Q: What are the two sequences?

A: The target is a DUF3861 domain-containing protein from Pseudomonas: MKANHYQISIQPLDEQSEGAPPALQFEFVNHDDLLHIVELLQAGLSYAPASTAALAIGVKLFSAVMLANRYDPLFADIDPAMRAFIRKLKQRVSAVSLTSGATQP

The starting design is a 79-residue minibinder: SVEEEILDHILEYQFSLFSEEQMKKLAEKFAKLIKKIKNKKIKKLVKKAIKLAKAGKEEELDDIAEEAYEAVKEAIEQQ

Modelled complex:
Amino acid sequence: MKANHYQISIQPLDEQSEGAPPALQFEFVNHDDLLHIVELLQAGLSYAPASTAALAIGVKLFSAVMLANRYDPLFADIDPAMRAFIRKLKQRVSAVSLTSGATQP
Amino acid sequence: SVEEEILDHILEYQFSLFSEEQMKKLAEKFAKLIKKIKNKKIKKLVKKAIKLAKAGKEEELDDIAEEAYEAVKEAIEQQ
């Protein structure tokens, strides 16, 4: 089973942080190609590219935590909503892939 | 339990965002578990999911995965 390894870093962009190490840094391991997912969502959604990247990354980070803690009552109400949301994202991206290469049927 | 393993794989698939590779992984994981499944409803759904995943029928697989999720969740709650 292949897994992709990522480093997630948050760097404040004020003058005191310039050149400094990231304020927060951690490893994220996921089976999905996150950069490809960002590209697909940017092609399939009408949001600003940075907002879409944030959405893609945020969904994957949140989902990883929720799956690792699937029996925690904290996630009980959001679980079905997140599953439905992700399915809708998949459907929207699939529709764009079918129409982006030629005349729309 | 086998039901918890099935649930893990369903959830991993449902939270994947886009991959024919993820459908193949689901089929492979389910195929390794199928002989351990005693619940007839769950076994039927798992067999159907394997077939749909191998056929690349994502919309139908997503429908079956949700049915399997509900059946497996109910079985776990009764344990």

Q: Where do they meet?

A: The binder's first helix and the following loop lie against a mostly helical target surface that includes Ile37, Leu67, Ile86 and Leu89. Acidic residues on its fourth helix face the target's Arg83, Arg87 and Lys90. All structures and binding outcomes here are model predictions, not measurements.

Q: What does K25Q+Y69Q do?

A: It is predicted to be harmless, and the baseline stays. Binder position 25, in the second helix, only grazes the target's Met1 either way. In the fourth helix, Gln69 loses most of the tyrosine's packing against target Arg83, but binder Glu66 now packs there, perhaps compensating.

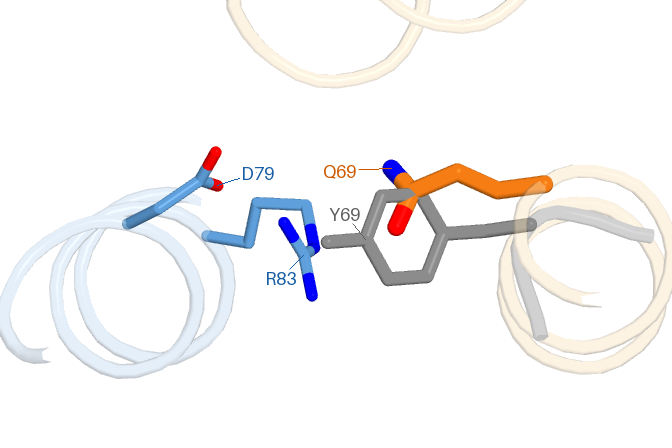
Y69Q beside Asp79 and Arg83, with the old side chain gray, the new one orange and target residues blue. The close-ups each come from a single predicted structure, whose polar contacts are dashed; only those that persist from model to model count as bonds in the text.

Q: What about F15L+Q22Y?

A: Predicted affinity rises, making this the baseline. In the first helix, Leu15 keeps the phenylalanine's backbone hydrogen bond to target Lys60 and its packing on Ser63, Met66 and Ile86, but gives up Leu67, Met82 and Arg83. In the second helix, Tyr22 still hydrogen-bonds to target Asp32 and adds packing against it. Either mutation could be responsible.

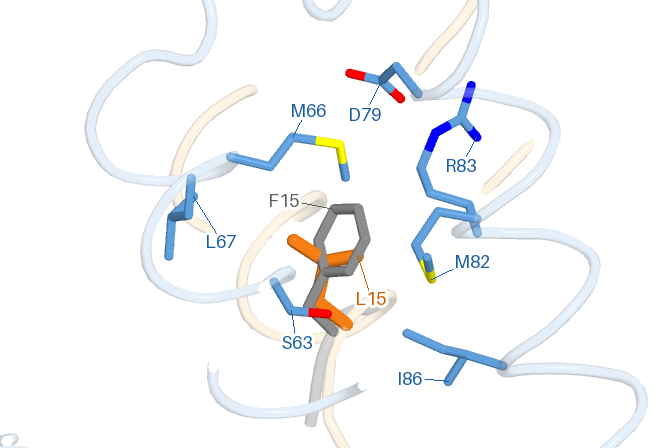
F15L among target residues including Ser63, Met66, Leu67 and Ile86.

Q: And D8Y?

A: It outperforms the baseline in silico and is kept. This first-helix position trades a salt bridge with target Arg70 for a ring that packs on both Arg70 and Leu67. The added nonpolar contact plausibly outweighs the lost charge pair here.

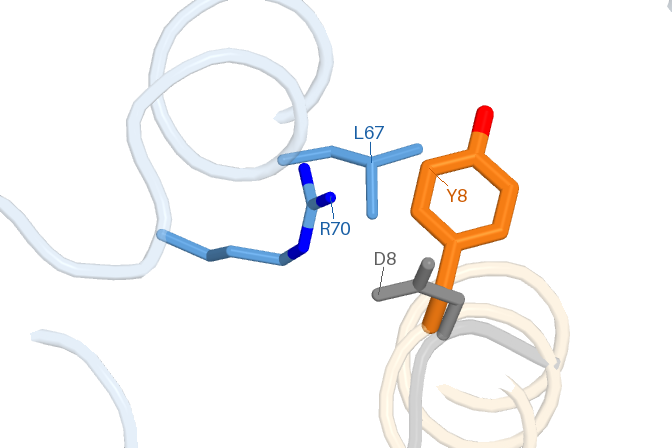
D8Y with target Leu67 and Arg70.

Q: How does E4F+Q14N fare?

A: Predicted affinity falls sharply, so both are dropped. In the first helix, Phe4 packs on target Tyr71, which the glutamate hardly reached, and Asn14 still lies against target Arg83. Farther off, binder Glu59 loses its bonds to target Arg87 and Gln91, but the local contacts do not explain so large a fall.

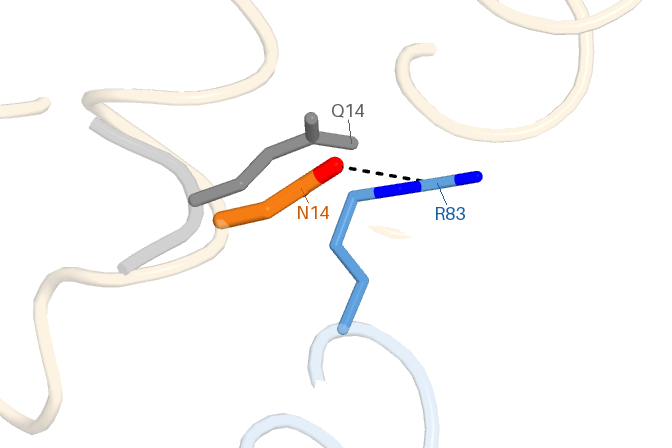
Q14N beside target Arg83.

Q: What comes of E12Y+E59W?

A: The design is less likely to bind, by the model, and the baseline stands. Tyr12, in the first helix, adds target His31 to the existing contact with Leu67. Trp59, in the fourth, rests on target Lys90, Gln91 and Ser94, replacing a salt bridge to Arg87 and a hydrogen bond to Gln91. A bulky ring may suit this polar patch poorly, though Tyr12 could also be the cause.

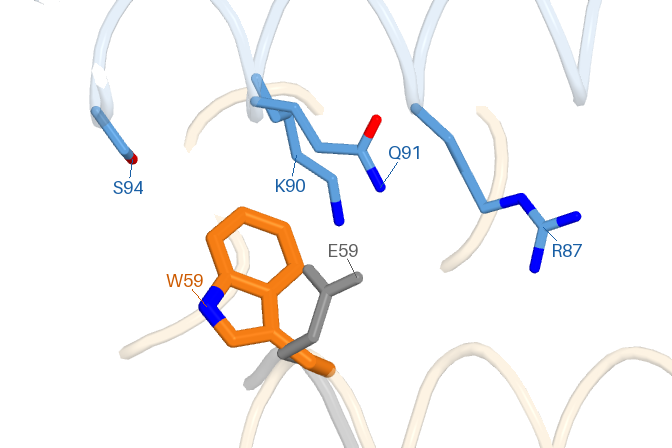
E59W with target Arg87, Lys90, Gln91 and Ser94.

Q: What happens with E4R+K25Y?

A: The pair is predicted to be helpful and is carried forward. Arg4 packs against target Tyr71, as arginine's long, flat-ended side chain often does with aromatic rings. Tyr25 contacts target Met1, as the lysine does in the baseline, perhaps with a broader surface. Their contributions cannot be separated.

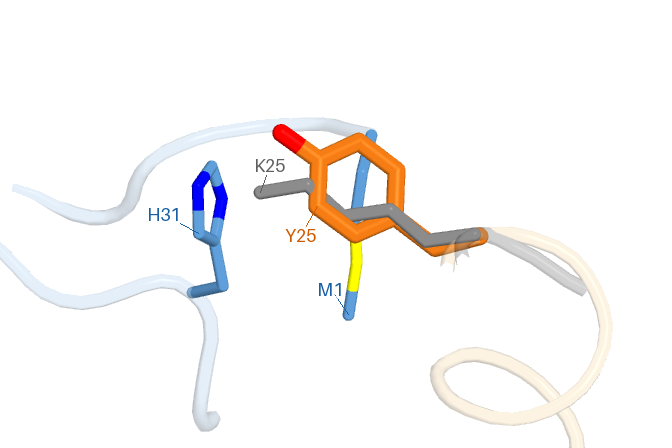
K25Y near target Met1 and His31.

Q: And Q14R+E58S?

A: It underperforms badly in silico and is discarded. The model cannot place the binder reliably, so the new contacts are unknown. In the baseline, binder Gln14 lies against target Arg83, and fourth-helix Glu58 pairs with target Lys90. Adding a positive charge and removing a negative one near these basic residues may be unfavorable.

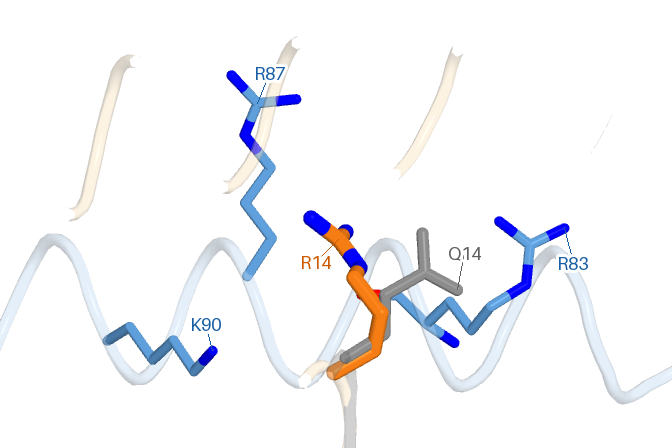
Q14R with target Arg83, Arg87 and Lys90.

Q: What is the effect of D62R+I76H?

A: Predicted affinity falls steeply, and neither is kept. Binder Asp62, in the fourth helix, forms salt bridges with target Arg87 and Lys90. Arginine loses them and sets its positive charge against Arg87, a likely cost. Later in that helix, His76 packs on target Tyr71, which the isoleucine only brushed.

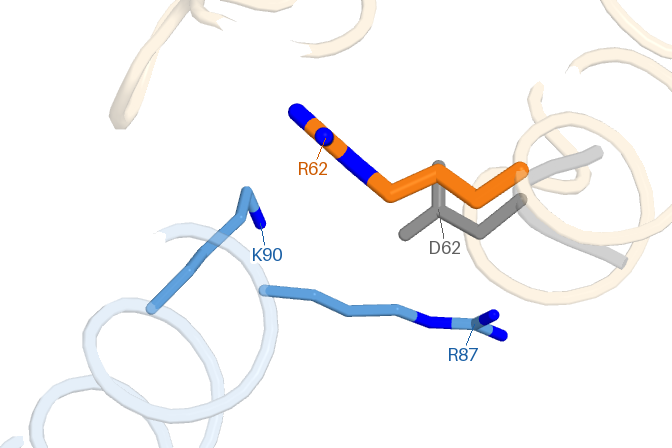
D62R facing target Arg87 and Lys90.

Q: How about Y25F+D62G?

A: This is predicted to be harmful, leaving the baseline in place. Phe25 preserves the contact with target Met1. Gly62 forfeits the salt bridges to target Arg87 and Lys90, and binder Glu58 loses its own to Lys90. Glycine also tends to destabilize helices. Both trials at position 62 suggest that the acid matters, although neither isolates it.

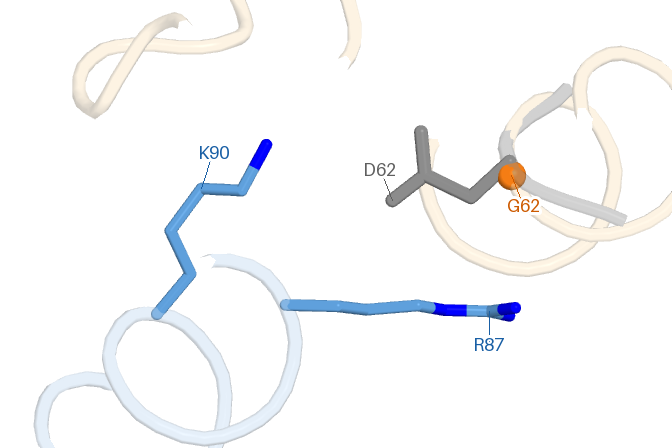
D62G near target Arg87 and Lys90.

Q: What does Y8I+I76K do?

A: By the model, the design is far less likely to bind, so it is set aside. Ile8 touches target Arg70 but loses the tyrosine's contact with Leu67, and Lys76 finds no lasting partner. Binder Leu7, Phe18 and Tyr22 also lose packing, suggesting a wider loosening of the interface.

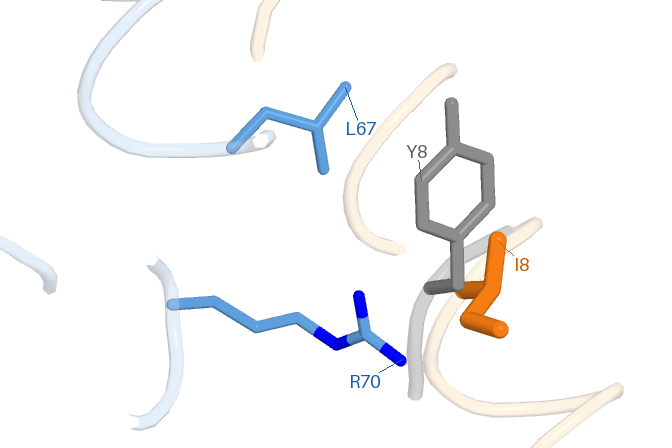
Y8I with target Leu67 and Arg70.

Q: And Y13M+L17M?

A: Predicted affinity rises, and this becomes the baseline. First-helix position 13 only skims target Lys90, before and after. In the loop, Met17 keeps the leucine's contacts with target Ile37, Ile86 and Leu89, reaches Leu41 and Lys90, and makes a backbone hydrogen bond to Asp32. The longer, flexible side chain may fill this hydrophobic pocket better, though it is never tested alone.

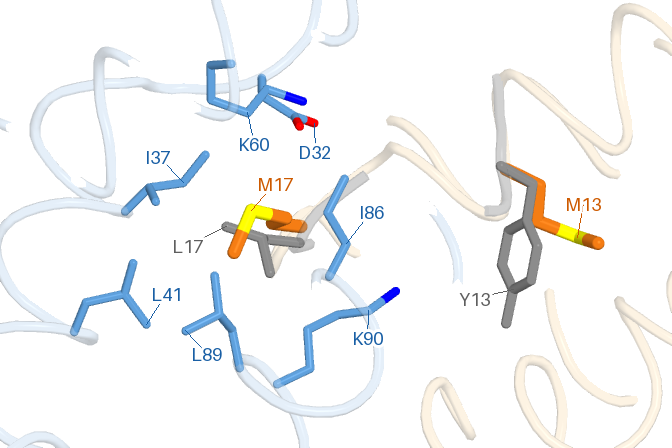
L17M and Y13M, with target residues including Ile37, Leu41, Ile86, Leu89 and Lys90.

Q: Where does S16Y+Y69E lead?

A: It is predicted to be very harmful and is not adopted. Loop residue Tyr16 gains contacts with target His31 and Asp32, but binder Tyr22 loses His31, Phe18 loses Ile37 and Leu11 loses Leu67. Glu69 makes no steady contact, despite a charge that complements target Arg83. The new ring may crowd the loop, or the old one may be missed.

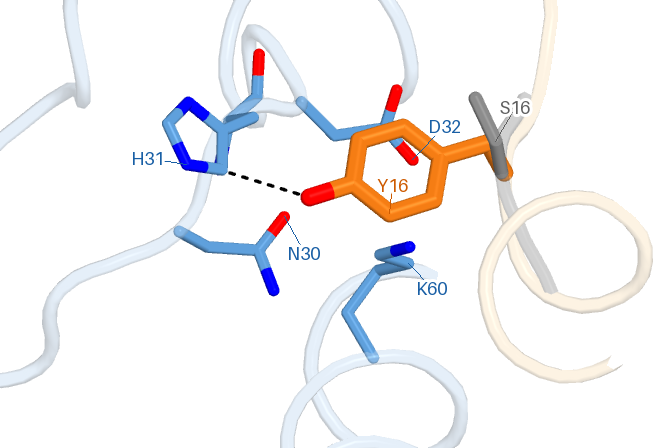
S16Y near target Asn30, His31, Asp32 and Lys60.

Q: What about the reversion Y8D?

A: Predicted affinity is about unchanged, and the baseline keeps Tyr8. Aspartate gives up target Leu67 but restores the salt bridge to Arg70 and adds a hydrogen bond to Tyr71. Tyrosine's earlier advantage therefore seems to depend on the surrounding sequence.

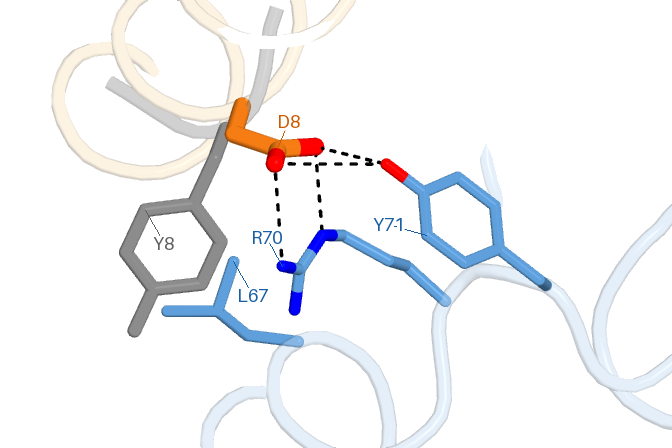
Y8D with target Leu67, Arg70 and Tyr71.

Q: How does E58M fare?

A: It outperforms the baseline in silico and replaces it. The salt bridge to target Lys90 disappears, and Met58 has no stable target contact. Elsewhere, binder Arg4 and Leu7 pack on target Tyr71, and binder Glu21 on Met1. Any benefit is presumably indirect. This also makes the lost salt bridge a weaker explanation for the Q14R+E58S result.

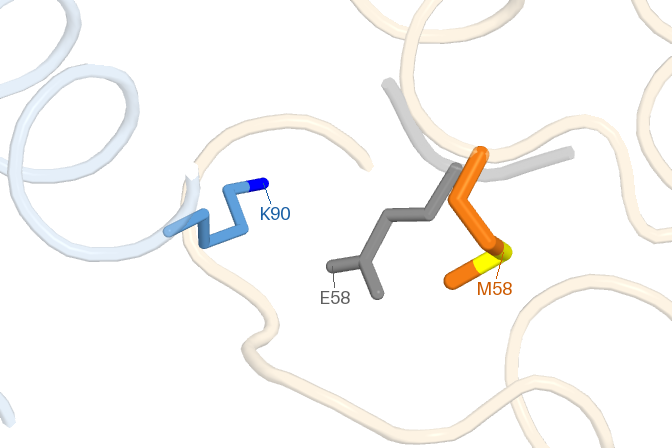
E58M near target Lys90.

Q: And L15I?

A: The mutation is predicted to be harmless, and Leu15 stays. Isoleucine retains the backbone bond to target Lys60 and the packing on Ser63 and Ile86, while exchanging Met66 for Leu67. This pocket appears to accept either branched shape.

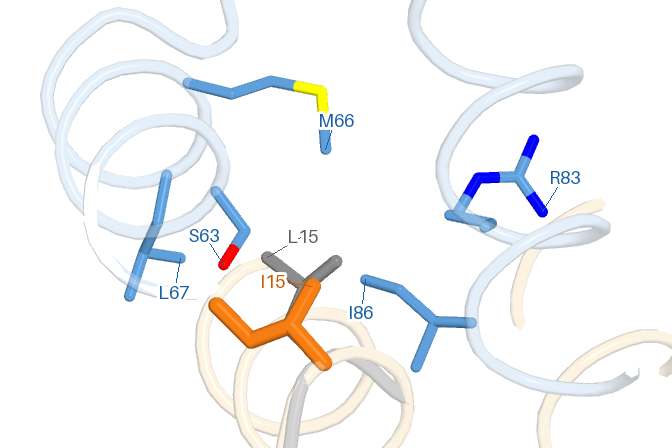
L15I among target Ser63, Met66, Leu67, Arg83 and Ile86.

Q: What follows from F18L+Y69N?

A: Predicted affinity falls a long way, and the baseline holds. The loop's Phe18 spans target Ile37, Leu40, Leu41, Lys90 and Val93, whereas leucine retains only a glancing contact with Lys90. Asn69 loses the tyrosine's hydrogen bond to target Asp79 and most of its packing on Arg83. Since Gln69 was tolerated earlier, the vacated hydrophobic patch is the likelier cause.

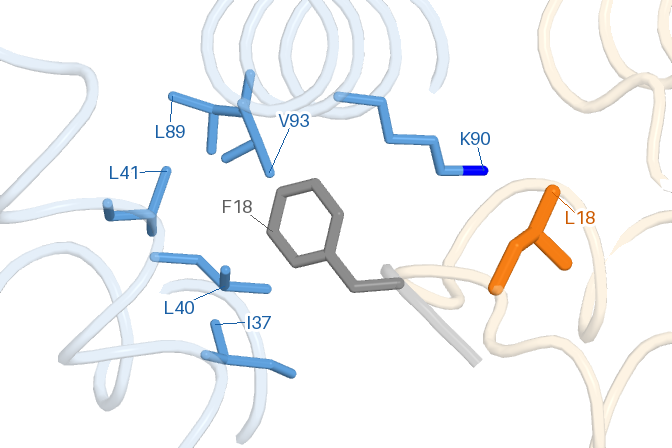
F18L with target residues including Ile37, Leu40, Leu41 and Val93.

Q: What does F18R+I76V do?

A: The design is much less likely to bind, by the model, and is dropped. Arg18 abandons the hydrophobic contacts and brings a positive charge close to target Lys90, while Val76 packs on target Tyr71. As with Leu18, binder Met17 loses target Ile86, hinting that the phenylalanine also positions its neighbor.

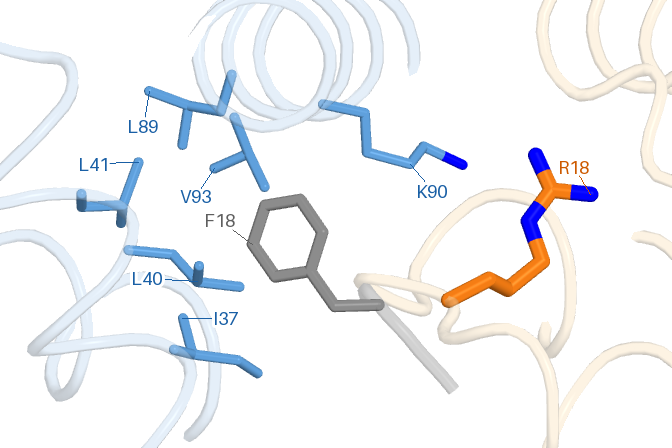
F18R with target residues including Ile37, Leu41, Lys90 and Val93.

Q: And E66P+Y69L?

A: It underperforms by a wide margin in silico and is not kept. Pro66 removes a salt bridge to target Arg83 and probably distorts the fourth helix, since proline lacks a backbone hydrogen-bond donor. Leu69 keeps neither of the tyrosine's contacts, with target Asp79 and Arg83.

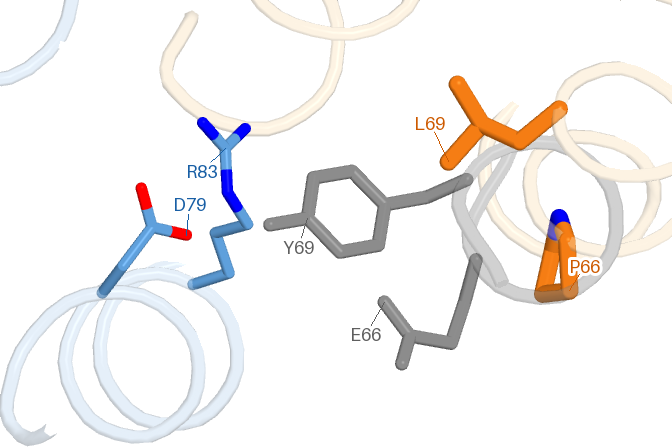
Y69L and E66P beside target Asp79 and Arg83.

Q: Which design is best overall?

A: The one carrying E4R+D8Y+Y13M+F15L+L17M+Q22Y+K25Y+E58M. Its predicted affinity is far above the starting design's, and the model is confident of its interface.

Its sequence is: SVEREILYHILEMQLSMFSEEYMKYLAEKFAKLIKKIKNKKIKKLVKKAIKLAKAGKMEELDDIAEEAYEAVKEAIEQQ

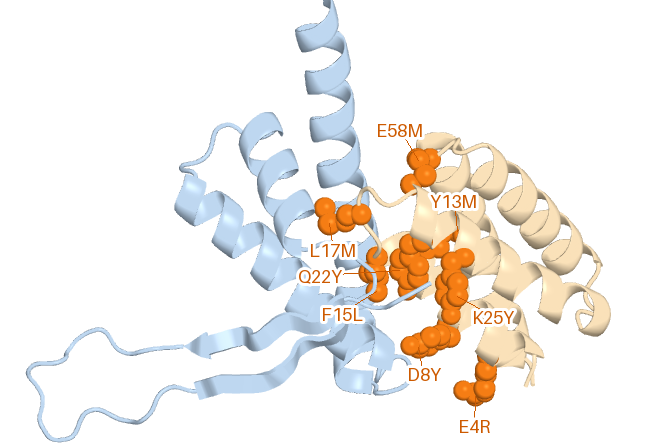
The final complex, with the target pale blue, the binder pale orange and side chains that differ from the start as orange spheres.

Q: What does this target want from a binder?

A: The predictions favor a hydrophobic center, with binder Phe18 and Met17 covering the target's patch around Ile37, Leu41 and Leu89, and leucine or isoleucine at 15 against Ser63 and Ile86. At the edges, the favored design sets Arg4 against target Tyr71, Tyr8 against Arg70 (aspartate can also serve), and Tyr22 and Tyr25 near Met1.

They also favor keeping binder Asp62, Asp63 and Glu66 opposite the target's Arg83, Arg87 and Lys90, with Gln14 and Tyr69 against Arg83. Position 58 needs no acid. The changes to avoid, though all are inferred from paired mutations, are a smaller or charged residue at 18, new positive charge at 14 or 62, bulky rings at 16 or 59, and glycine or proline in the fourth helix.